# Antibody substitutions at a charged helical site on a tail assembly chaperone

A surface of interspersed acids and bases is difficult to bind, because each charge withdrawn from water needs a compensating partner. The site examined here, on a tail assembly chaperone from Actinomycetes, presented such a surface to an antibody Fv, across several helices and a short loop. All structures and outcomes were computed, and none was measured.

Target sequence: MSDNRFRVHVGGDLSGNVVVGANNTVTNAPVRLTAGEADDLAALFARLRAQLGAEDDAARAKVDDLEEAITDGEPDLATMESVRNWFGRRMPRLAASVSELILNPVVTKLVGAAGAGLAAEFTRRFGG

Starting Fv: VH: QVQLQQPGAELVKPGASVKLSCKASGYTFTDAYMHWVKQRPGRGLEWIGRIDPEDGITKYNEKFKSKATLTVDKPSSTAYMQLSSLTSEDSAVYYCARADGDRYSSFDYWGQGTTVTVSS VL: QAVVTQESALTTSPGETVTLTCRSSTGAVADGYYVNWVQEKPDHLFTGLIGGTSNRVPGVPARFSGSLIGNKAALTITGAQTEDEAIYFCALDYRSTHVFGGGTKLTVL

In silico complex, binder last:
């Protein structure tokens, strides 16, 4: 059976190794999210995507970039900022939603777990 | 009048690198994504990756993450793909293809392709 | 890695309606998937037909339409013309990752 992930939903094989499970103590060196926190993050992205139609190819690609920037390894703050700015310029109706996602406590936790230097830079870029 | 111009051929040695160009005209370069696609005879098409020329953000096919590097030069409206550590498996035709991100069109205009031949 | 499957060849006649299909080895084309259709004519002349599953590229004739039928993506040519003889590729797009099908050679007699 080919492991094709065309229909990946909440808690799947996300980069960043968010493991779905209550009180997960897996030794994921960079990040530890509870099952509830992982579900919360997945729900934020699902809600953002639900506001896009099939014709919103560029915005969909930016949400994909944002999710990868947050969840695939160490958070990529430059990419997160670029995506926020893109929505401000090209799709202002979702700019607040994107900013709120970036400032969500789960994202802040992932950034803080990556180190104090990254956390300071996050505060500088996003104020949060 | 959208045009994507690619060199016709590149002859390269195994182990070397090559940087393929795709010069865009007839539209605002930063308004559309640029994709790269590989075609080998009898093997169909493989998507390599894409780049947003506006901000330089890329997405790659997992198979090509260590092979290809996508960049742009905004002043010249040119997209580039560098292929590294070339082997005979890299001999193929490589296309750039535009996707207008502001209009739900993907792969709407294509270059004529660059034939890369890797020979010792 | 998904395998995207298309009919290898189809034959139709001018004026007929023909439907090309595109499916994934891992199941139904469902929410979050988008389908692109591309036409290849001789000497590697590629042009886009459909993006976002059903959205015609500007300038593409109205006889081309894209849709989902059951668990497959479909390209329908209503009133095929002789110049529609070509190879047609689908690409499944999930989370900005694209996988092409093997292509369908359409012959128009």
């Amino acid at each position: 059976m080919s492991d094709n992930r065309f229909r990946v939903h909440v808690g799947g094989d996300l980069s960043g190794n968010v493991v779905v499970g209550a009180n997960n103590t897996v030794t994921n060196a960079p990040v530890r999210l509870t099952a509830g926190e992982a579900d919360d993050l997945a729900a934020l992205f699902a809600r953002l995507r639900a506001q896009l139609g099939a014709e919103d190819d560029a915005a969909r690609a930016k949400v994909d970039d944002l999710e990868e920037a947050i969840t695939d390894g160490e958070p990529d703050l430059a990419t997160m900022e670029s995506v926020r700015n893109w929505f401000g310029r090209r799709m202002p109706r979702l700019a607040a939603s994107v900013s709120e996602l970036i400032l969500n406590p789960v994202v802040t936790k992932l950034v803080g777990a990556a180190g104090a230097g990254l956390a300071a830079e996050f505060t500088r870029r996003f104020g949060g | 009048q959208v045009q994507l111009q690619q060199p016709g051929a590149e002859l390269v040695k195994p182990g070397a690198s090559v940087k393929l160009s795709c010069k865009a005209s007839g539209y605002t370069f930063t308004d559309a994504y640029m994709h790269w696609v590989k075609q080998r005879p009898g093997r169909g098409l493989e998507w390599i990756g894409r780049i947003d020329p506006e901000d330089g953000i890329t997405k790659y096919n997992e198979k090509f993450k260590s092979k290809a590097t996508l960049t742009v030069d905004k002043p010249s409206s040119t997209a580039y793909m560098q292929l590294s550590s070339l082997t005979s498996e890299d001999s193929a035709v490589y296309y750039c293809a535009r996707a207008d991100g502001d209009r739900y069109s993907s792969f709407d205009y294509w270059g004529q392709g660059t034939t890369v031949t890797v020979s010792s | 890695q998904a395998v995207v499957t298309q009919e290898s060849a189809l034959t139709t006649s001018p004026g007929e309606t023909v439907t090309l299909t595109c499916r994934s080895s891992t199941g139904a084309v469902a929410d979050g998937y988008y389908v692109n259709w591309v036409q290849e004519k001789p000497d590697h002349l590629f042009t886009g037909l459909i993006g976002g599953t059903s959205n015609r590229v500007p300038g593409v004739p109205a006889r081309f339409s894209g849709s989902l039928i059951g668990n497959k993506a479909a390209l329908t040519i209503t009133g095929a013309q002789t110049e529609d003889e070509a190879i047609y590729f689908c690409a499944l797009d999930y989370r900005s990752t694209h996988v092409f099908g093997g292509g369908t050679k359409l012959t128009v007699l």

Residues were numbered sequentially along each chain. Each variant was made from, and compared with, the best design so far, termed the reference.

## 1. Light-chain Y94→P and R95→I

In CDR-L3, Y94 lay against target F6 and R7, while R95 contacted target D64 and the like-charged R49. The variant was far inferior by the score. No reliable pose emerged, possibly because both sets of contacts were disturbed or proline distorted the loop.

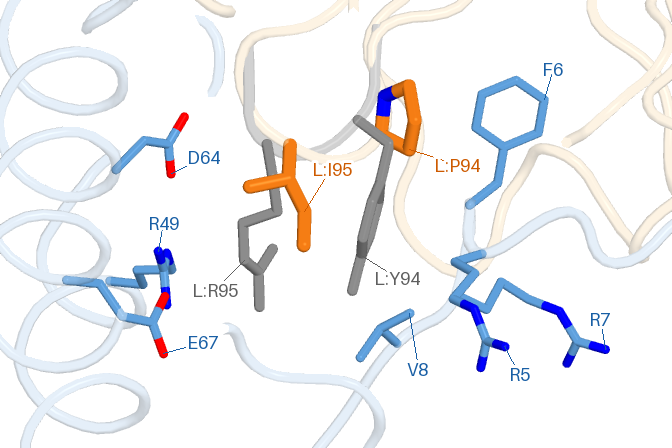
Light-chain Y94→P and R95→I overlaid on the reference pose near target F6, R7, R49 and D64, with old side chains gray, new ones orange and target residues blue. Here and below, any dashes link polar atoms that lie close in one sampled model; the text counts only contacts that most of the models share.

## 2. Heavy-chain R50→H and light-chain Y34→E

Heavy-chain R50 formed a salt bridge with target D65, and light-chain Y34 rested on target A54 and R60. Predicted affinity decreased sharply. The binding geometry became uncertain; the shorter, mostly neutral histidine probably could not sustain the bridge, and glutamate offered no aromatic face.

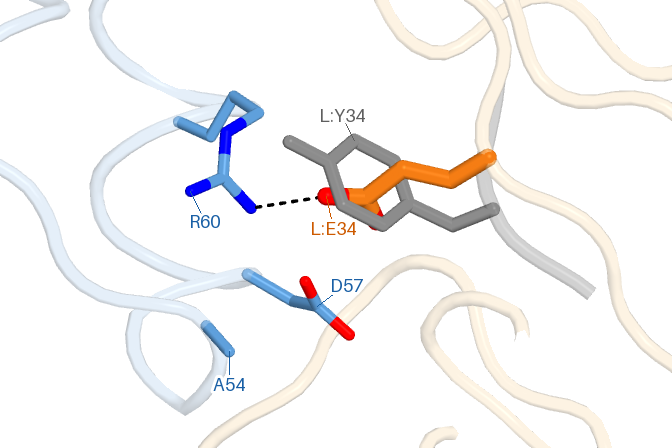
Light-chain Y34→E with target A54, D57 and R60.

## 3. Light-chain Y94→S and R95→N

Small polar residues replaced the pair that contacted target F6, R7, R49 and D64. The modelled interface deteriorated greatly, leaving no dependable pose. Proline was therefore not needed for such a decline, and lost side-chain packing could explain variant 1 as well.

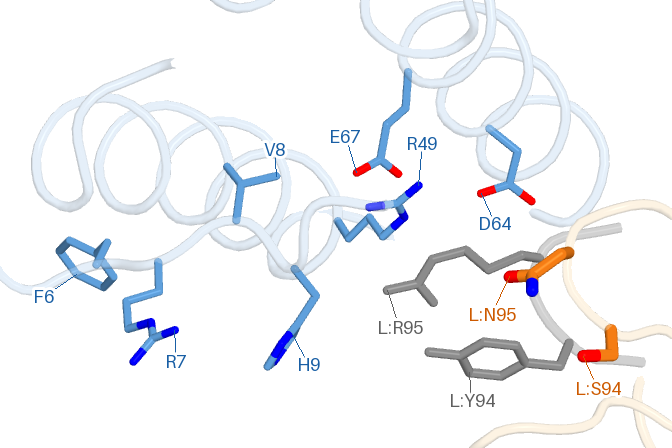
Light-chain Y94→S and R95→N with target F6, R7, R49 and D64.

## 4. Light-chain Y33→I and V99→W

Neither original residue touched the target consistently. Replacing them was predicted to be severely damaging, and the Fv could not be placed with confidence. Direct contacts offered no explanation, although the loops' internal support may have suffered.

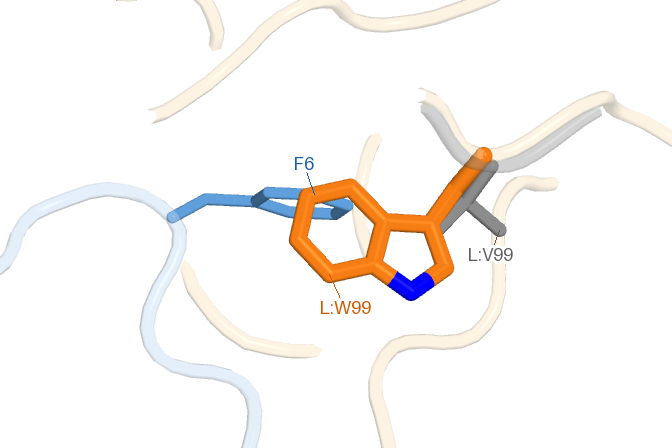
Light-chain V99→W overlaid on the reference pose, with target F6.

## 5. Heavy-chain Y104→G and S105→G

In CDR-H3, Y104 leaned on target E55, and S105 grazed target D57. Predicted affinity increased greatly, and this variant became the reference. The pose shifted, and heavy-chain G104 formed a backbone-to-backbone hydrogen bond with target E55. Together, the small, flexible glycines may have let the main chain approach the target's acidic loop.

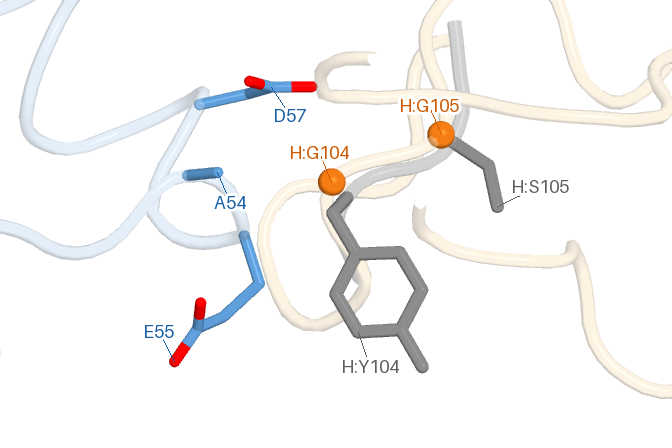
Heavy-chain Y104→G and S105→G with target A54, E55 and D57.

## 6. Heavy-chain D102→L and light-chain S96→A

Heavy-chain D102 only brushed target E55, whereas light-chain S96 hydrogen-bonded to target D64 through both backbone and side chain. By the score, the variant was far inferior. Its pose was unresolved; loss of the serine hydroxyl was a plausible cause, though inseparable from the leucine's effect.

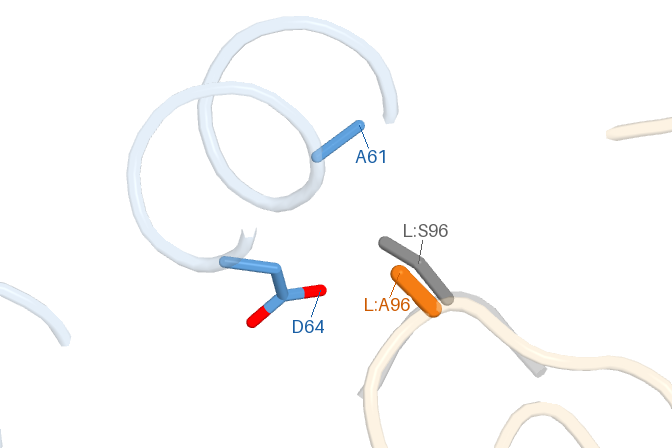
Light-chain S96→A overlaid on the reference pose, with target A61 and D64.

## 7. Heavy-chain T30→I and R50→W

T30 made marginal contact with target R90, and R50 paired with target D65. The modelled interface deteriorated severely, and no convincing arrangement was found. As in variant 2, removing the positive partner of target D65 may have contributed.

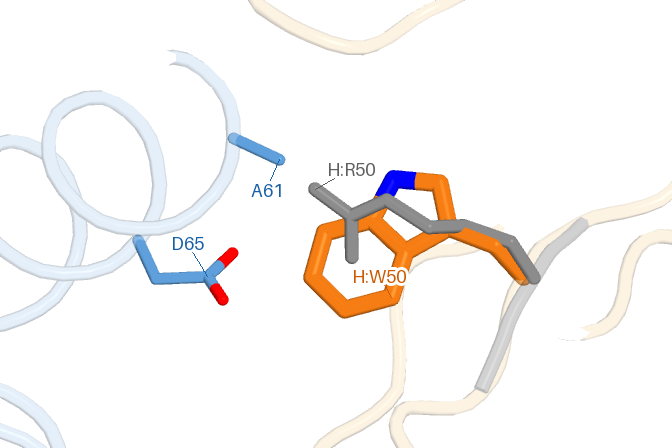
Heavy-chain R50→W overlaid on the reference pose, with target A61 and D65.

## 8. Light-chain N55→K and R95→Y

N55 in CDR-L2 skimmed target A54 and E55, while R95 lay against target R49 and D64. A large decrease in predicted affinity followed. Both new residues kept these neighbours, but the pose shifted and light-chain D93 approached target D57, another acid. Removing the like-charge pairing with target R49 had not sufficed, and the contacts did not clearly explain the loss.

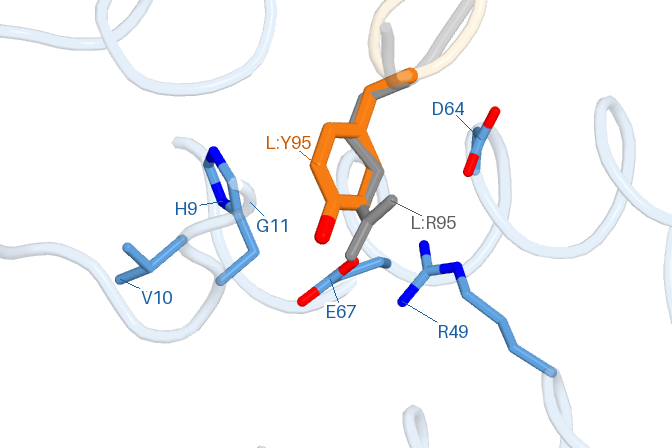
Light-chain R95→Y with target R49, D64 and E67, the reference overlaid on the new pose.

## 9. Heavy-chain S106→G and light-chain T97→N

Heavy-chain S106 lightly touched target D57, and light-chain T97 had no persistent target partner. The pair was predicted to be advantageous and was carried forward. Neither new residue made steady contact, and the shifted pose again brought light-chain D93 near target D57. The contacts left the gain unexplained; added CDR-H3 flexibility was one possibility.

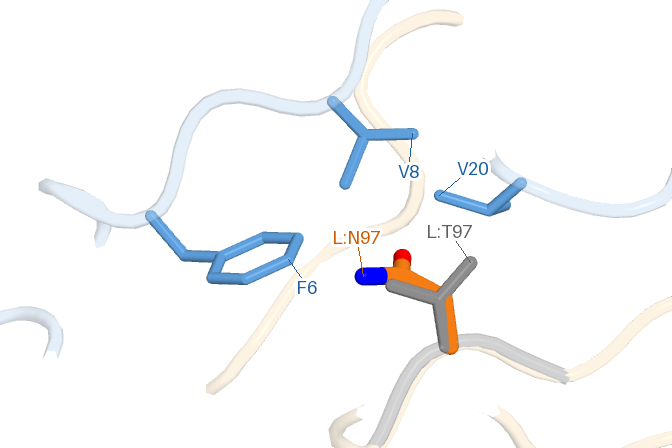
Light-chain T97→N with target F6, V8 and V20, the previous reference overlaid on the new pose.

## 10. Light-chain S96→Y and V99→G

S96 was hydrogen-bonded to target D64, while V99 had no lasting target contact. Predicted affinity decreased steeply, and the pose became unreliable. Tyrosine may have been too large to reproduce serine's bonding, and glycine may have loosened CDR-L3.

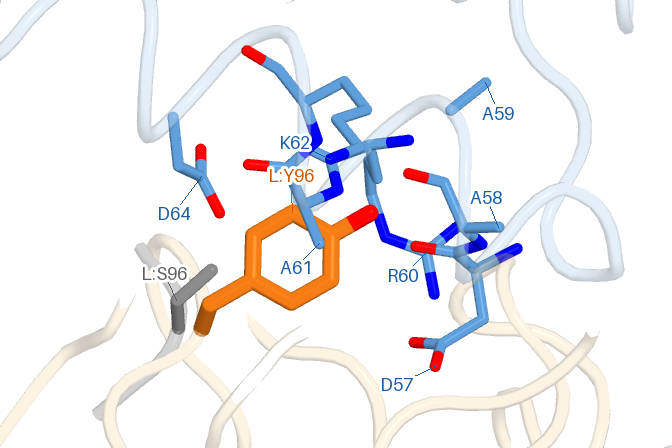
Light-chain S96→Y overlaid on the reference pose, with target R60, A61 and D64.

## 11. Heavy-chain Y33→F and light-chain N55→M

Heavy-chain Y33 covered target A58, A61 and K62 and hydrogen-bonded to the A58 backbone; light-chain N55 now rested against target E55. The modelled interface improved, and both substitutions entered the reference.

In a shifted pose, phenylalanine kept the packing without the hydrogen bond, and methionine contacted both target A54 and E55. Heavy-chain R103 gained a main-chain hydrogen bond with target E55, and heavy-chain D52 settled against target K62, although light-chain R95 lost a salt bridge to target E67. Less polar side chains plausibly suited the target's alanines, but neither substitution could be credited alone.

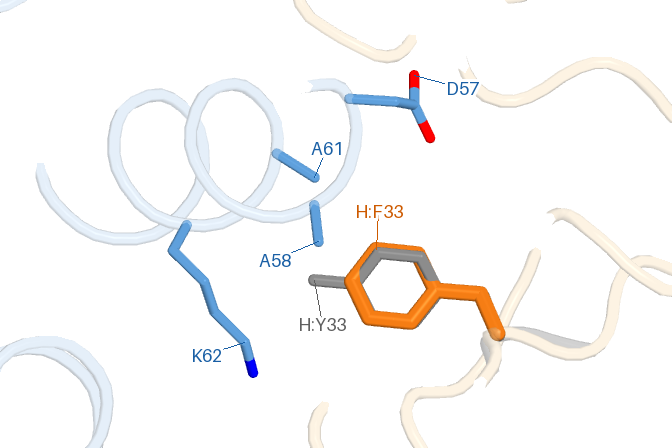
Heavy-chain Y33→F with target D57, A58, A61 and K62.

## 12. Heavy-chain D52→Y and G104→I

D52 formed a salt bridge with target K62, and G104 bonded to the backbone of target E55. The substitutions were predicted to be tolerated, without gain, so the reference stood. Tyrosine lay against target K62 and W86 and hydrogen-bonded to W86 and R90, while CDR-H3 lost backbone bonds to target E55 and D57. These gains and losses may have cancelled.

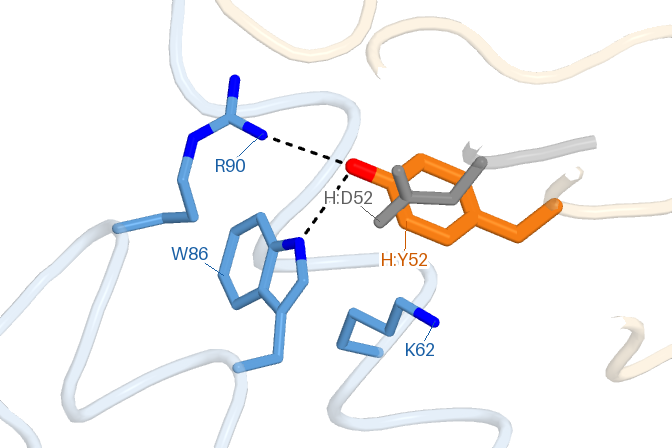
Heavy-chain D52→Y with target K62, W86 and R90.

## 13. Heavy-chain R103→I and G105→E

R103 shared a backbone hydrogen bond with target E55, and G105 scarcely reached target D57. This variant was inferior by the score. The bond disappeared and the new glutamate pressed against target D57, suggesting a cost from both lost bonding and charge repulsion.

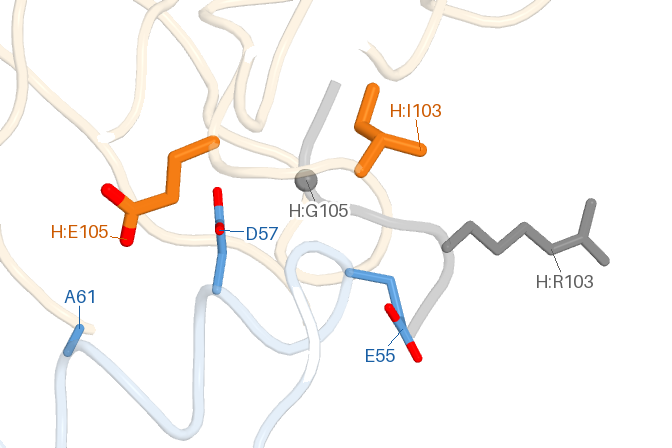
Heavy-chain R103→I and G105→E with target E55, D57 and A61.

## 14. Heavy-chain D52→Y and E54→Y

These CDR-H2 acids formed salt bridges, D52 with target K62 and E54 with target R89 and R90. Predicted affinity was essentially unchanged, and the reference was retained. Heavy-chain Y52 contacted target K62 and hydrogen-bonded to W86, while heavy-chain Y54 lay along target R89. These contacts, with a new bridge from heavy-chain D102 to target R90, probably offset the lost ion pairs.

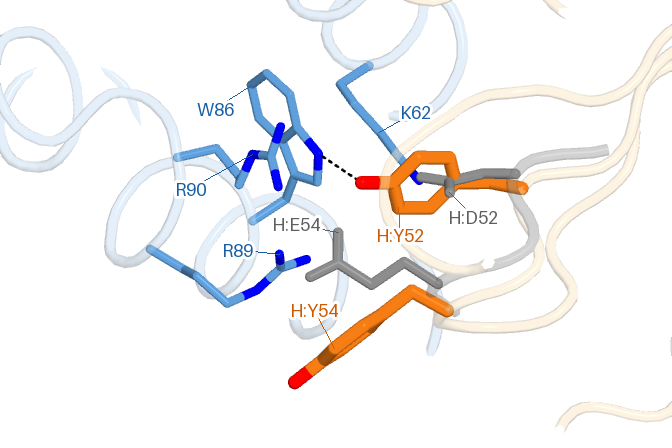
Heavy-chain D52→Y and E54→Y with target K62, W86, R89 and R90.

## 15. Heavy-chain F33→Y and light-chain M55→G

Heavy-chain F33 covered target A58, A61 and K62, and light-chain M55 met target A54 and E55. The combination was predicted to be damaging. Tyrosine retained only target A61, glycine made no stable contact, and CDR-H3 lost backbone bonds to target E55 and A58. Reduced packing at either position could have been responsible.

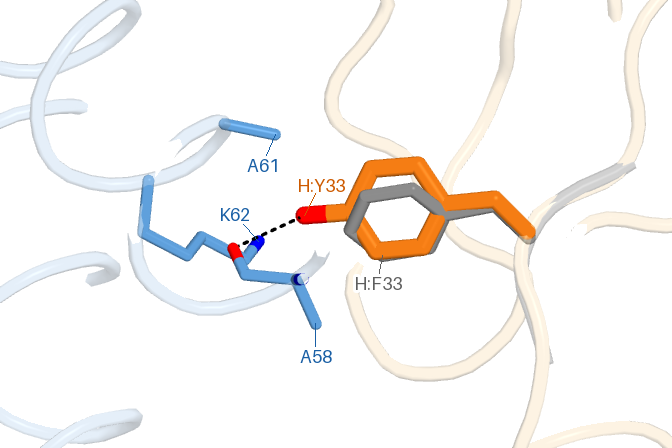
Heavy-chain F33→Y with target A58, A61 and K62, the reference overlaid on the new pose.

## 16. Heavy-chain D52→Q and light-chain R95→H

Heavy-chain D52 paired with target K62, and light-chain R95 contacted target R49 and D64. The modelled interface deteriorated. Glutamine only grazed target K62 and W86, and histidine kept target R49 but lost D64. Unlike tyrosine, glutamine apparently offered little in place of the salt bridge, though either substitution could have caused the decline.

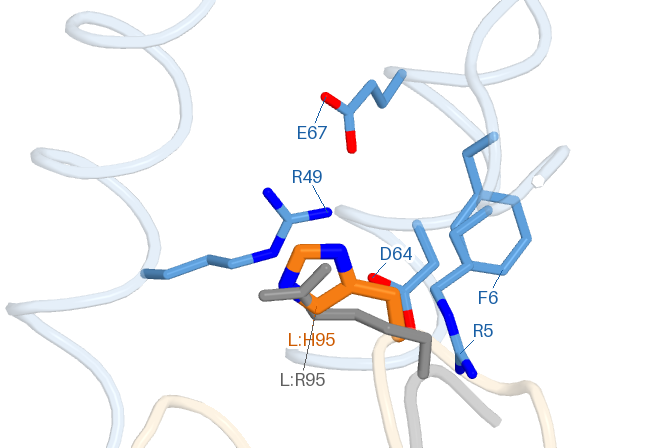
Light-chain R95→H with target R49, D64 and E67.

## Final design and target preferences

Variant 11 was the best design, far superior to the start by the score and with a confidently modelled interface. It carried heavy-chain Y33→F, Y104→G, S105→G and S106→G, with light-chain N55→M and T97→N.

Final Fv: VH: QVQLQQPGAELVKPGASVKLSCKASGYTFTDAFMHWVKQRPGRGLEWIGRIDPEDGITKYNEKFKSKATLTVDKPSSTAYMQLSSLTSEDSAVYYCARADGDRGGGFDYWGQGTTVTVSS VL: QAVVTQESALTTSPGETVTLTCRSSTGAVADGYYVNWVQEKPDHLFTGLIGGTSMRVPGVPARFSGSLIGNKAALTITGAQTEDEAIYFCALDYRSNHVFGGGTKLTVL

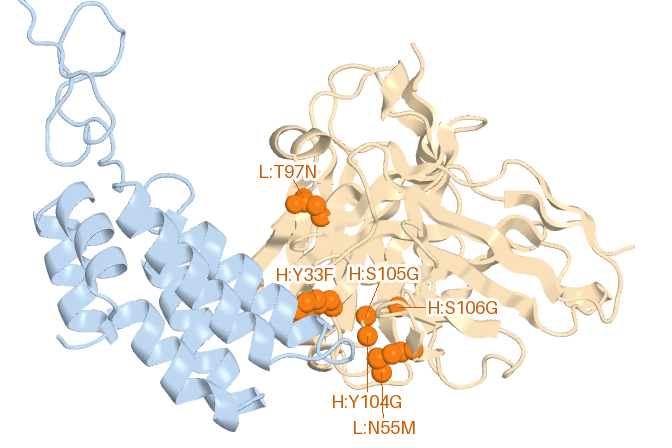
The final complex, with the target pale blue, the Fv pale orange and side chains differing from the start as orange spheres.

Because substitutions came in pairs, preferences at single positions remained inferences. The predictions favored glycines at heavy-chain 104–106, with the CDR-H3 backbone bonding to target E55, D57 and A58. They also favored nonpolar side chains at heavy-chain 33 and light-chain 55, against the target's alanines.

Complementary charges completed the modelled interface: heavy-chain R50 and K59 faced target D65 and E68, while heavy-chain D31, D52, E54 and D55 engaged target K62, R89 and R90. Tyrosine appeared acceptable at heavy-chain 52 and 54. At target D64, the predictions favored keeping the small hydroxyl side chain of light-chain S96 and the long side chain of light-chain R95. They argued against placing an acid at heavy-chain 105, removing the charge of heavy-chain R50, or disturbing light-chain Y33, Y34, Y94 and V99, even where those residues made no steady contact with the target.